Designing a nanobody against Shigella flexneri toxin YoeB

Target, YoeB: MKLIWSEESWDDYLYWQETDKRIVKKINELIKDTRRTPFEGKGKPEPLKHNLSGFWSRRITEEHRLVYAVTDDSLLIAACRYHY

Starting nanobody, numbered sequentially along its chain: EVQLVESGGGLVQPGGSLRLSCAASGFTISDFSMSWVRQAPGKGLEWIGRINRKGSTYYNPSLESLVTISRDNSKNTLYLQMNSLRAEDTATYYCAREILFLLEDSTRIYIVVWGQGTTVTVSS

Every structure and binding effect described here is a computational prediction, not a measurement.

1. The binder's Leu100 lies against the target's Glu7 and hydrogen bonds through its backbone to Glu7 and Glu8. Does predicted binding get worse or better with leucine 100 to tyrosine? Probably worse, so the starting design remains the incumbent. Tyr100 holds Glu7 but loses the bond to Glu8, and the binder's Arg50 loses its salt bridge to Glu8. These losses may outweigh contacts gained elsewhere.

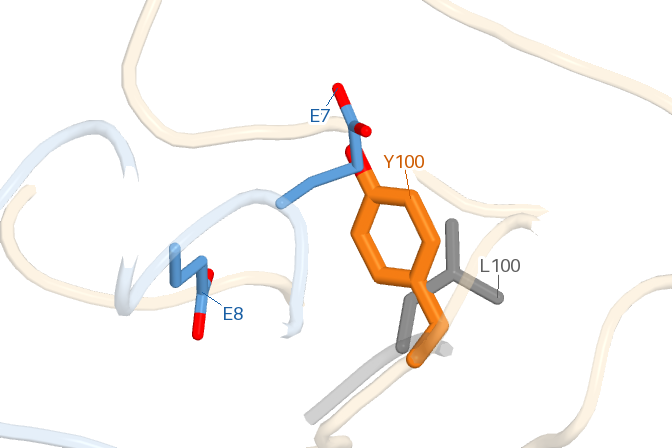
Leucine 100 to tyrosine, with the old side chain gray, the new one orange and the target's Glu7 and Glu8 blue. Each close-up shows one of several predicted models, with close polar atoms joined by dashes; the text follows the consensus of the predictions, so the two can differ.

2. The binder's Arg53 forms a salt bridge with the target's Asp12. Does arginine 53 to asparagine improve computed affinity? No, it drops. Asn53 meets the target's Glu8 and Asp11 instead, and the binder's Asp31 and Phe32 leave the target's Tyr82. Asparagine may be too short to reach Asp12.

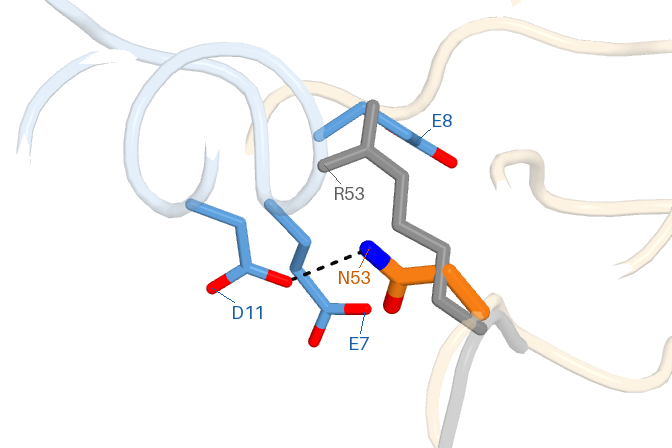
Arginine 53 to asparagine near the target's Glu7, Glu8 and Asp11, with the old binder overlaid on the new pose.

3. The binder's Phe32 touches the target's Tyr82 and Tyr84, Ile99 touches Ala78 and Tyr84, and Leu102 touches Glu7. Do phenylalanine 32 to valine, isoleucine 99 to histidine and leucine 102 to lysine impair predicted binding? Yes, severely. No reliable complex emerges. Lost hydrophobic packing is a plausible cause, though no single substitution can be blamed.

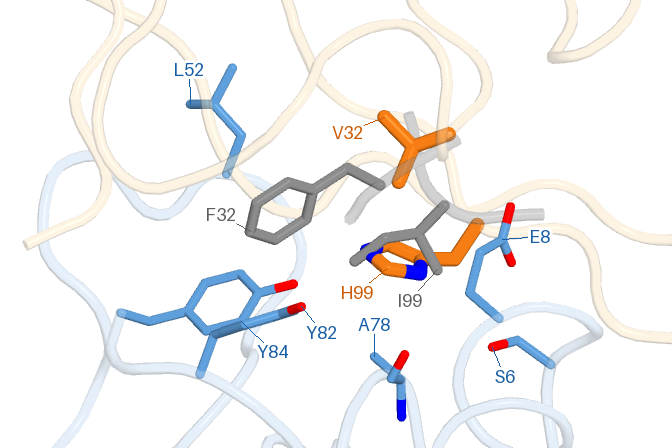
Isoleucine 99 to histidine and phenylalanine 32 to valine near the target's Ala78, Tyr82 and Tyr84.

4. The binder's Asp31 and Arg53 bond to the target's Tyr82 and Asp12 respectively, while Val112 touches the target's Asn51, Leu52 and Tyr84. Is a mutant with aspartate 31 to asparagine, arginine 53 to glutamine and valine 112 to threonine predicted to bind better? No, far worse. Its placement is too uncertain for contacts to explain why.

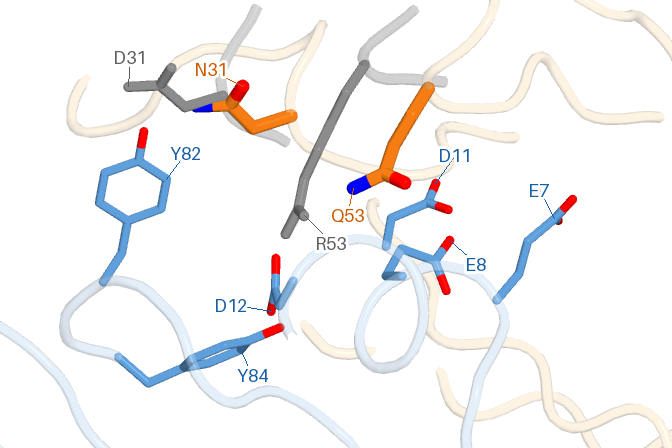
Arginine 53 to glutamine and aspartate 31 to asparagine near the target's Glu8, Asp12 and Tyr82.

5. The binder's Arg97 only grazes the target's Tyr84. Would arginine 97 to tryptophan tighten or loosen the modelled grip? Probably loosen it. Trp97 settles against Tyr84, but the binder's Asp31 and Phe32 lose the target's Tyr82, suggesting that the bulky ring makes room at their expense.

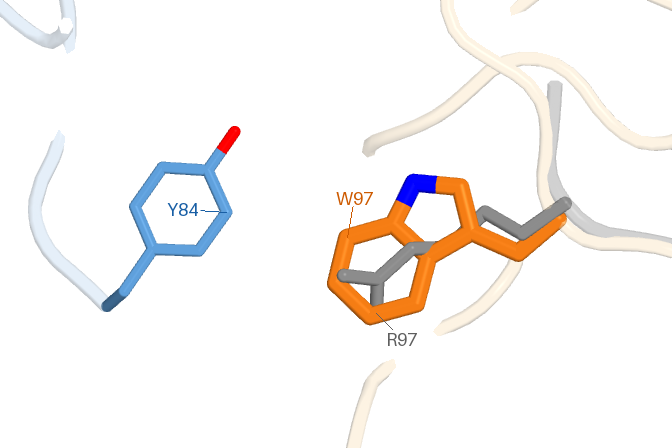
Arginine 97 to tryptophan beside the target's Tyr84, with the old binder overlaid on the new pose.

6. The binder's Arg53 pairs with the target's Asp12, Glu98 brushes Glu8, and Leu100 holds Glu7 and Glu8. How does predicted binding fare with arginine 53 to glutamine, glutamate 98 to threonine and leucine 100 to phenylalanine? Better, and this mutant becomes the incumbent. Gln53 hydrogen bonds to Asp12 and Phe100 keeps leucine's contacts, although the binder's Arg50 loses its bridge to Glu8. Removing a negative charge near the acidic helix may help, but the three effects are not separated here.

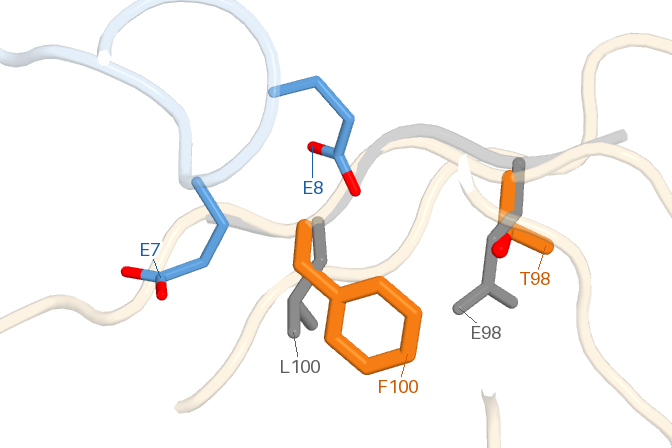
Leucine 100 to phenylalanine and glutamate 98 to threonine beside the target's Glu7 and Glu8.

7. The binder's Leu103 rests on the target's Ile4. Does leucine 103 to phenylalanine improve computed affinity? Yes, slightly, and the substitution is kept. Phe103 reaches the target's Leu76 as well as Ile4, and the binder's Arg50 gains a salt bridge to the target's Glu7. The larger ring likely covers more of these hydrophobic strand residues.

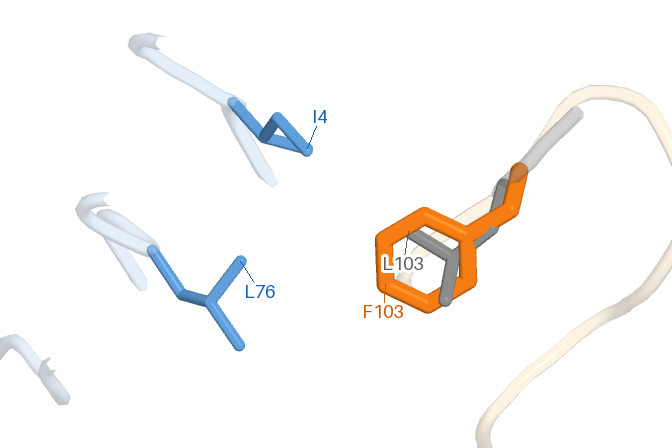
Leucine 103 to phenylalanine beside the target's Ile4 and Leu76.

8. The binder's Asp31 bonds to the target's Tyr82, Lys54 has no lasting partner, and Val112 touches Asn51, Leu52 and Tyr84. Do aspartate 31 to asparagine, lysine 54 to arginine and valine 112 to threonine impair predicted binding? No, they improve it, and all three join the incumbent. Asn31 and Thr112 preserve the old contacts, while Arg54 lies against the target's Asp11 and forms a salt bridge. That pairing may outweigh some lost packing on the target's Glu7, though it is not tested alone.

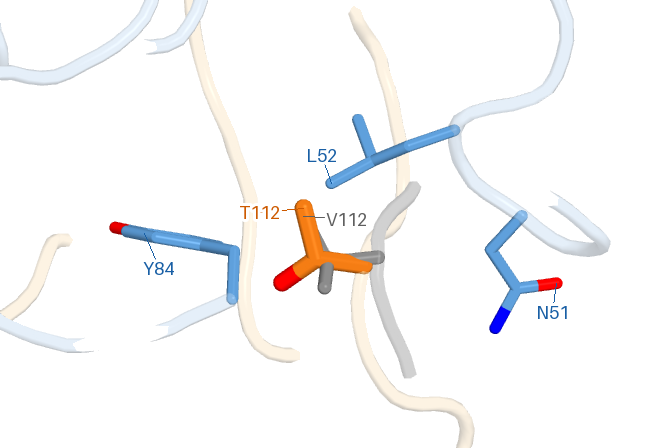
Valine 112 to threonine among the target's Asn51, Leu52 and Tyr84.

9. The binder's Gln53 bonds to the target's Asp12 and Ile99 touches Ala78, while Phe101 nestles among the target's Ile4, Trp5, Ser6, Phe55, Leu76, Ile77 and Ala78. Are glutamine 53 to asparagine, isoleucine 99 to arginine and phenylalanine 101 to tryptophan predicted to make a better binder? No, a far worse one, with no dependable bound structure. Added charge and bulk may not fit this largely hydrophobic patch.

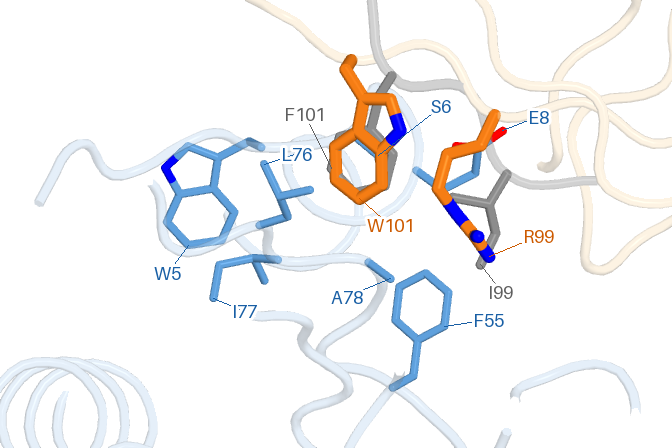
Phenylalanine 101 to tryptophan and isoleucine 99 to arginine near the target's Trp5, Phe55, Leu76 and Ala78.

10. The binder's Gln53 bonds to the target's Asp12, and Phe100's backbone to Glu7 and Glu8. Would glutamine 53 to arginine with phenylalanine 100 to leucine tighten or loosen the modelled grip? Loosen it. Leu100 keeps the backbone bonds. Arg53 regains its salt bridge to Asp12 but sits near the target's Arg81, where repulsion may offset the attraction.

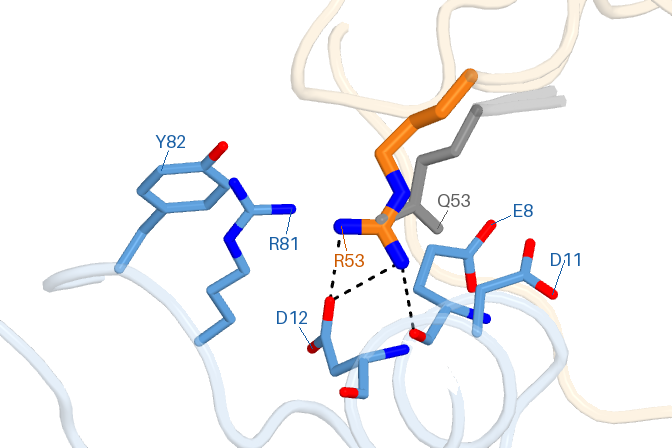
Glutamine 53 to arginine near the target's Glu8, Asp12 and Arg81.

11. The binder's Arg50 pairs with the target's Glu7, while Ile111 and Val113 scarcely reach the target's Asn51. Does predicted binding get worse or better with arginine 50 to tyrosine, isoleucine 111 to threonine and valine 113 to threonine? Worse. Tyr50 touches Glu7 and hydrogen bonds to it, and the binder's Phe32 leaves the target's Tyr84. Losing the salt bridge may matter, as may the two threonines.

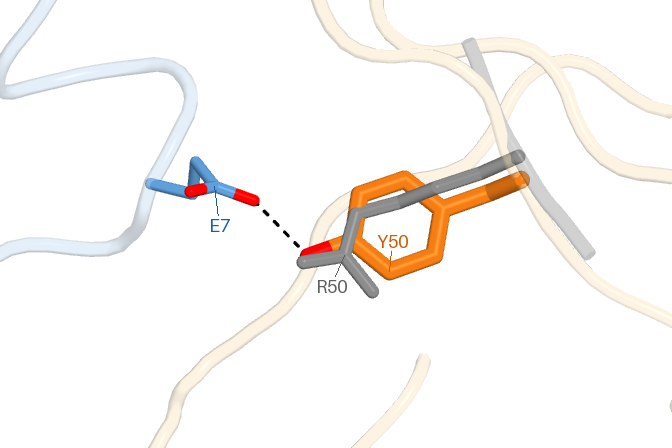
Arginine 50 to tyrosine beside the target's Glu7.

12. The incumbent's Gln53 hydrogen bonds to the target's Asp12. Does glutamine 53 to arginine alone improve computed affinity? No, it drops. Arg53 bonds to the target's Glu8, Asp12 and Tyr84, but the binder's Arg50 loses its bridge to Glu7 and Arg54 its packing on Asp11. This isolates a preference for glutamine here, perhaps because another arginine disturbs the two nearby.

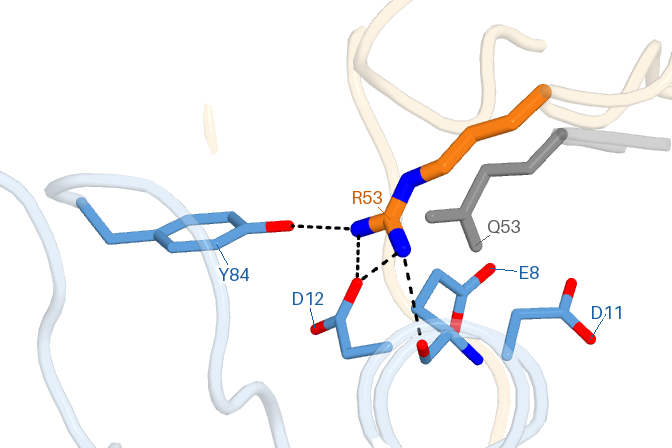
Glutamine 53 to arginine near the target's Glu8, Asp11, Asp12 and Tyr84.

13. The binder's Arg50 pairs with the target's Glu7, and Phe100 holds Glu7 and Glu8 by its backbone. Do arginine 50 to lysine and phenylalanine 100 to lysine impair predicted binding? No, they improve it slightly, and both are carried forward. Lys50 bridges both glutamates, Lys100 keeps the backbone bonds and lies against Glu7, and the binder's Gln53 gains a bond to the target's Arg81. Flexible, positive side chains seem to suit this acidic helix.

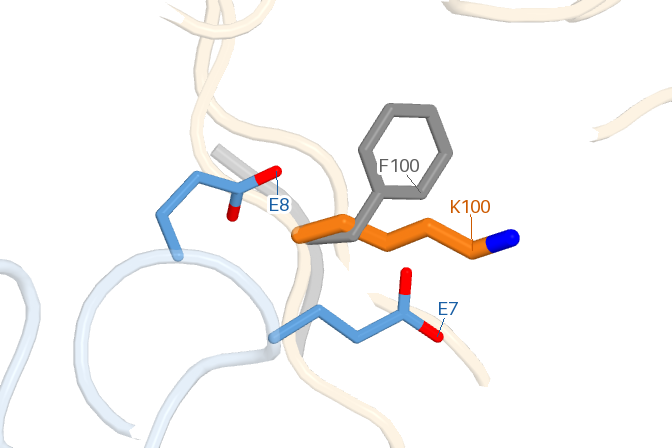
Phenylalanine 100 to lysine beside the target's Glu7 and Glu8.

14. The binder's Phe101 fills the hydrophobic patch on the target's strands, while its Glu104 makes no consistent contact. Is a mutant with phenylalanine 101 to tyrosine and glutamate 104 to glutamine predicted to bind better? No, worse. Tyr101 hydrogen bonds to the backbone of the target's Ile77 and Ala78 but loses Phe55, and Gln104 remains unengaged. Accommodating the hydroxyl may cost more than its bonds repay.

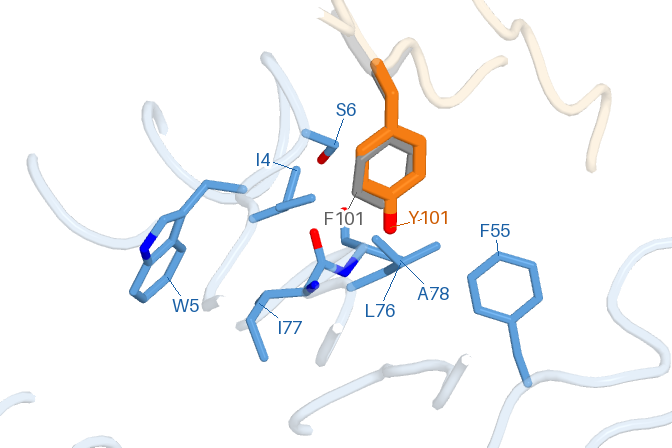
Phenylalanine 101 to tyrosine among the target's Ile4, Phe55, Ile77 and Ala78.

15. The incumbent's Phe101 touches that same patch, including the target's Phe55 and Leu76. Would phenylalanine 101 to aspartate tighten or loosen the modelled grip? Loosen it greatly, leaving no trustworthy docking. A short, charged side chain presumably cannot replace the ring's packing and is costly to bury.

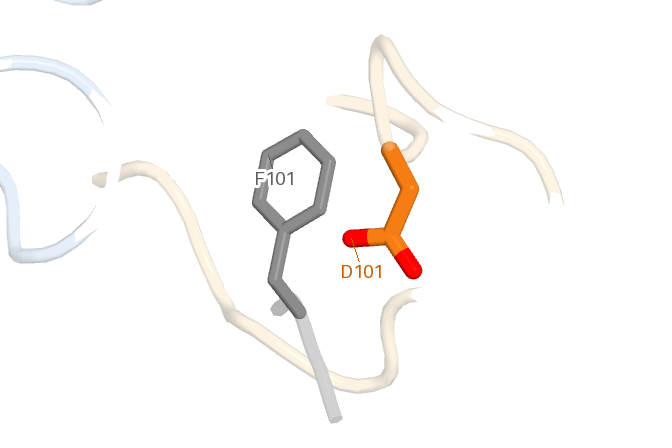
Phenylalanine 101 to aspartate, with the old binder overlaid on the new pose.

16. The binder's Ser33 hydrogen bonds to the target's Glu8, Thr98 skims that residue, and Thr112 touches Asn51, Leu52 and Tyr84. How does predicted binding fare with serine 33 to aspartate, threonine 98 to leucine and threonine 112 to isoleucine? Far worse, and the complex cannot be modelled reliably. Repulsion between Asp33 and Glu8 is one possible cause.

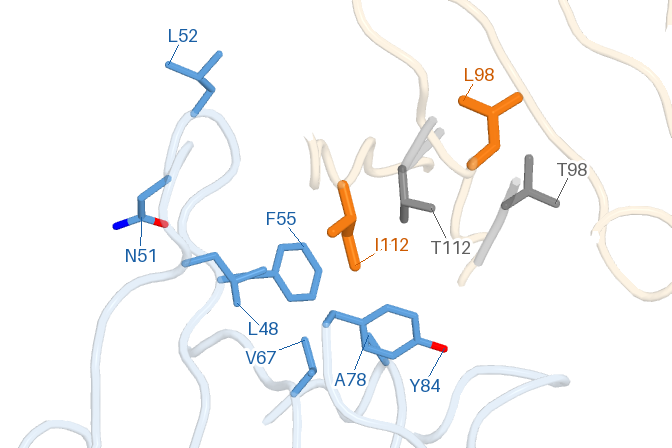
Threonine 112 to isoleucine and threonine 98 to leucine near the target's Asn51, Leu52 and Tyr84.

17. The binder's Phe32 touches the target's Tyr82 and Tyr84, Lys50 bridges Glu7 and Glu8, and Gln53 bonds to Asp12 and Arg81. Do phenylalanine 32 to tyrosine, lysine 50 to arginine and glutamine 53 to arginine improve computed affinity? No, it falls sharply. Tyr32 adds a bond to the backbone of the target's His83, but Arg50 bridges only Glu7, Arg53 approaches the like-charged Arg81, and the binder's Arg54 loses its bridge to Asp11. Poorer charge pairing is a likely contributor.

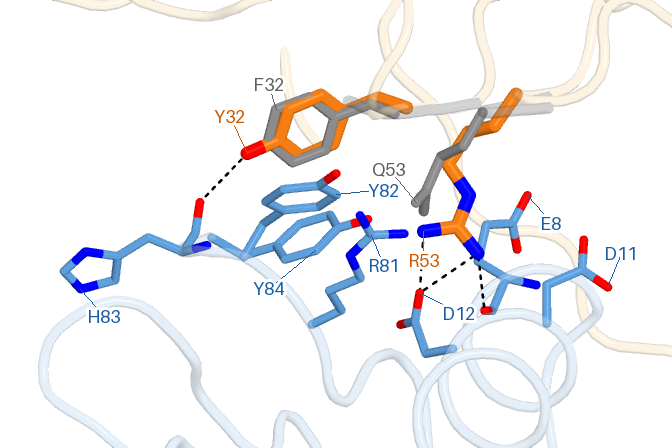
Glutamine 53 to arginine and phenylalanine 32 to tyrosine near the target's Asp12, Arg81, Tyr82 and His83.

18. The binder's Gln53 bonds to the target's Asp12 and Arg81, Lys100 holds Glu7 and Glu8, and Thr112 touches Asn51, Leu52 and Tyr84. Do glutamine 53 to tyrosine, lysine 100 to asparagine and threonine 112 to tryptophan impair predicted binding? Yes. Tyr53 trades its bonds for packing on the target's Asp11 and Tyr15, Asn100 adds a bond to Glu7, and Trp112 reaches Phe55, Val67 and Ala78 but leaves Tyr84. The binder's Phe32 and Ser33 lose Tyr84 and Glu8 respectively, suggesting that the added bulk shifts the interface.

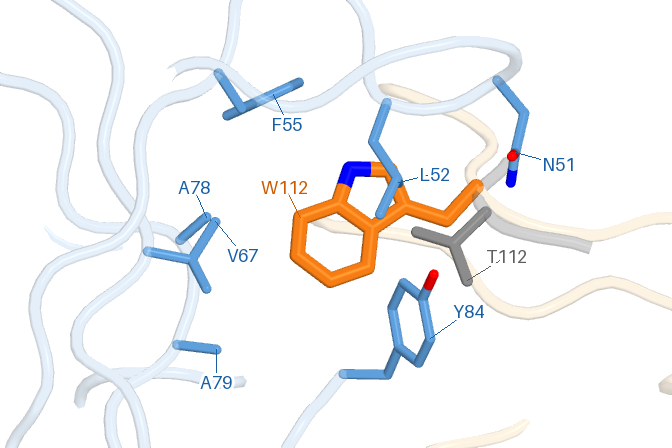
Threonine 112 to tryptophan among the target's Leu52, Phe55, Val67, Ala78 and Tyr84.

The best design is mutant 13, predicted to bind far better than the start, with a confidently modelled interface. It carries Asn31, Lys50, Gln53, Arg54, Thr98, Lys100, Phe103 and Thr112.

Final nanobody: EVQLVESGGGLVQPGGSLRLSCAASGFTISNFSMSWVRQAPGKGLEWIGKINQRGSTYYNPSLESLVTISRDNSKNTLYLQMNSLRAEDTATYYCARTIKFLFEDSTRIYITVWGQGTTVTVSS

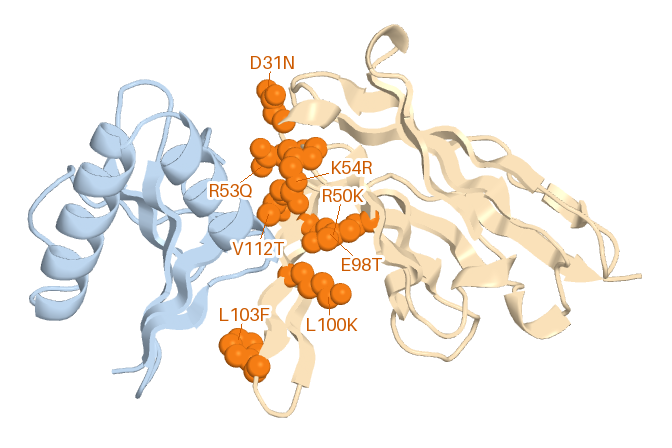
The final complex, with the target pale blue, the binder pale orange and the side chains that differ from the start as orange spheres.

The predictions favor a binder that covers YoeB's strands with hydrophobic side chains. The binder's Phe101 is the centerpiece, supported by Ile99, Tyr110 and, with a slight advantage over leucine, Phe103. Nearby, its Asn31 and Phe32 hold the target's Tyr82, and Phe32 and a compact residue at 112 rest on the target's Tyr84.

Along the target's acidic helix, they favor well-placed polar and positive groups on the binder: Ser33 for Glu8, Lys50 for Glu7 and Glu8, Arg54 for Asp11, and neutral Gln53 between Asp12 and Arg81. Position 100 bonds through its backbone and accepts several side chains. Many of these preferences come from combined substitutions, so their individual weights are uncertain.

The predictions disfavor aspartate at 101, arginine or asparagine at 53, and probably tryptophan at 97 and tyrosine at 100. Combined mutants also caution against tyrosine or tryptophan at 101, polar or charged residues at 99, and an acid at 33. Overall, they favor new contacts that leave the hold on the target's Glu8, Tyr82 and Tyr84 in place.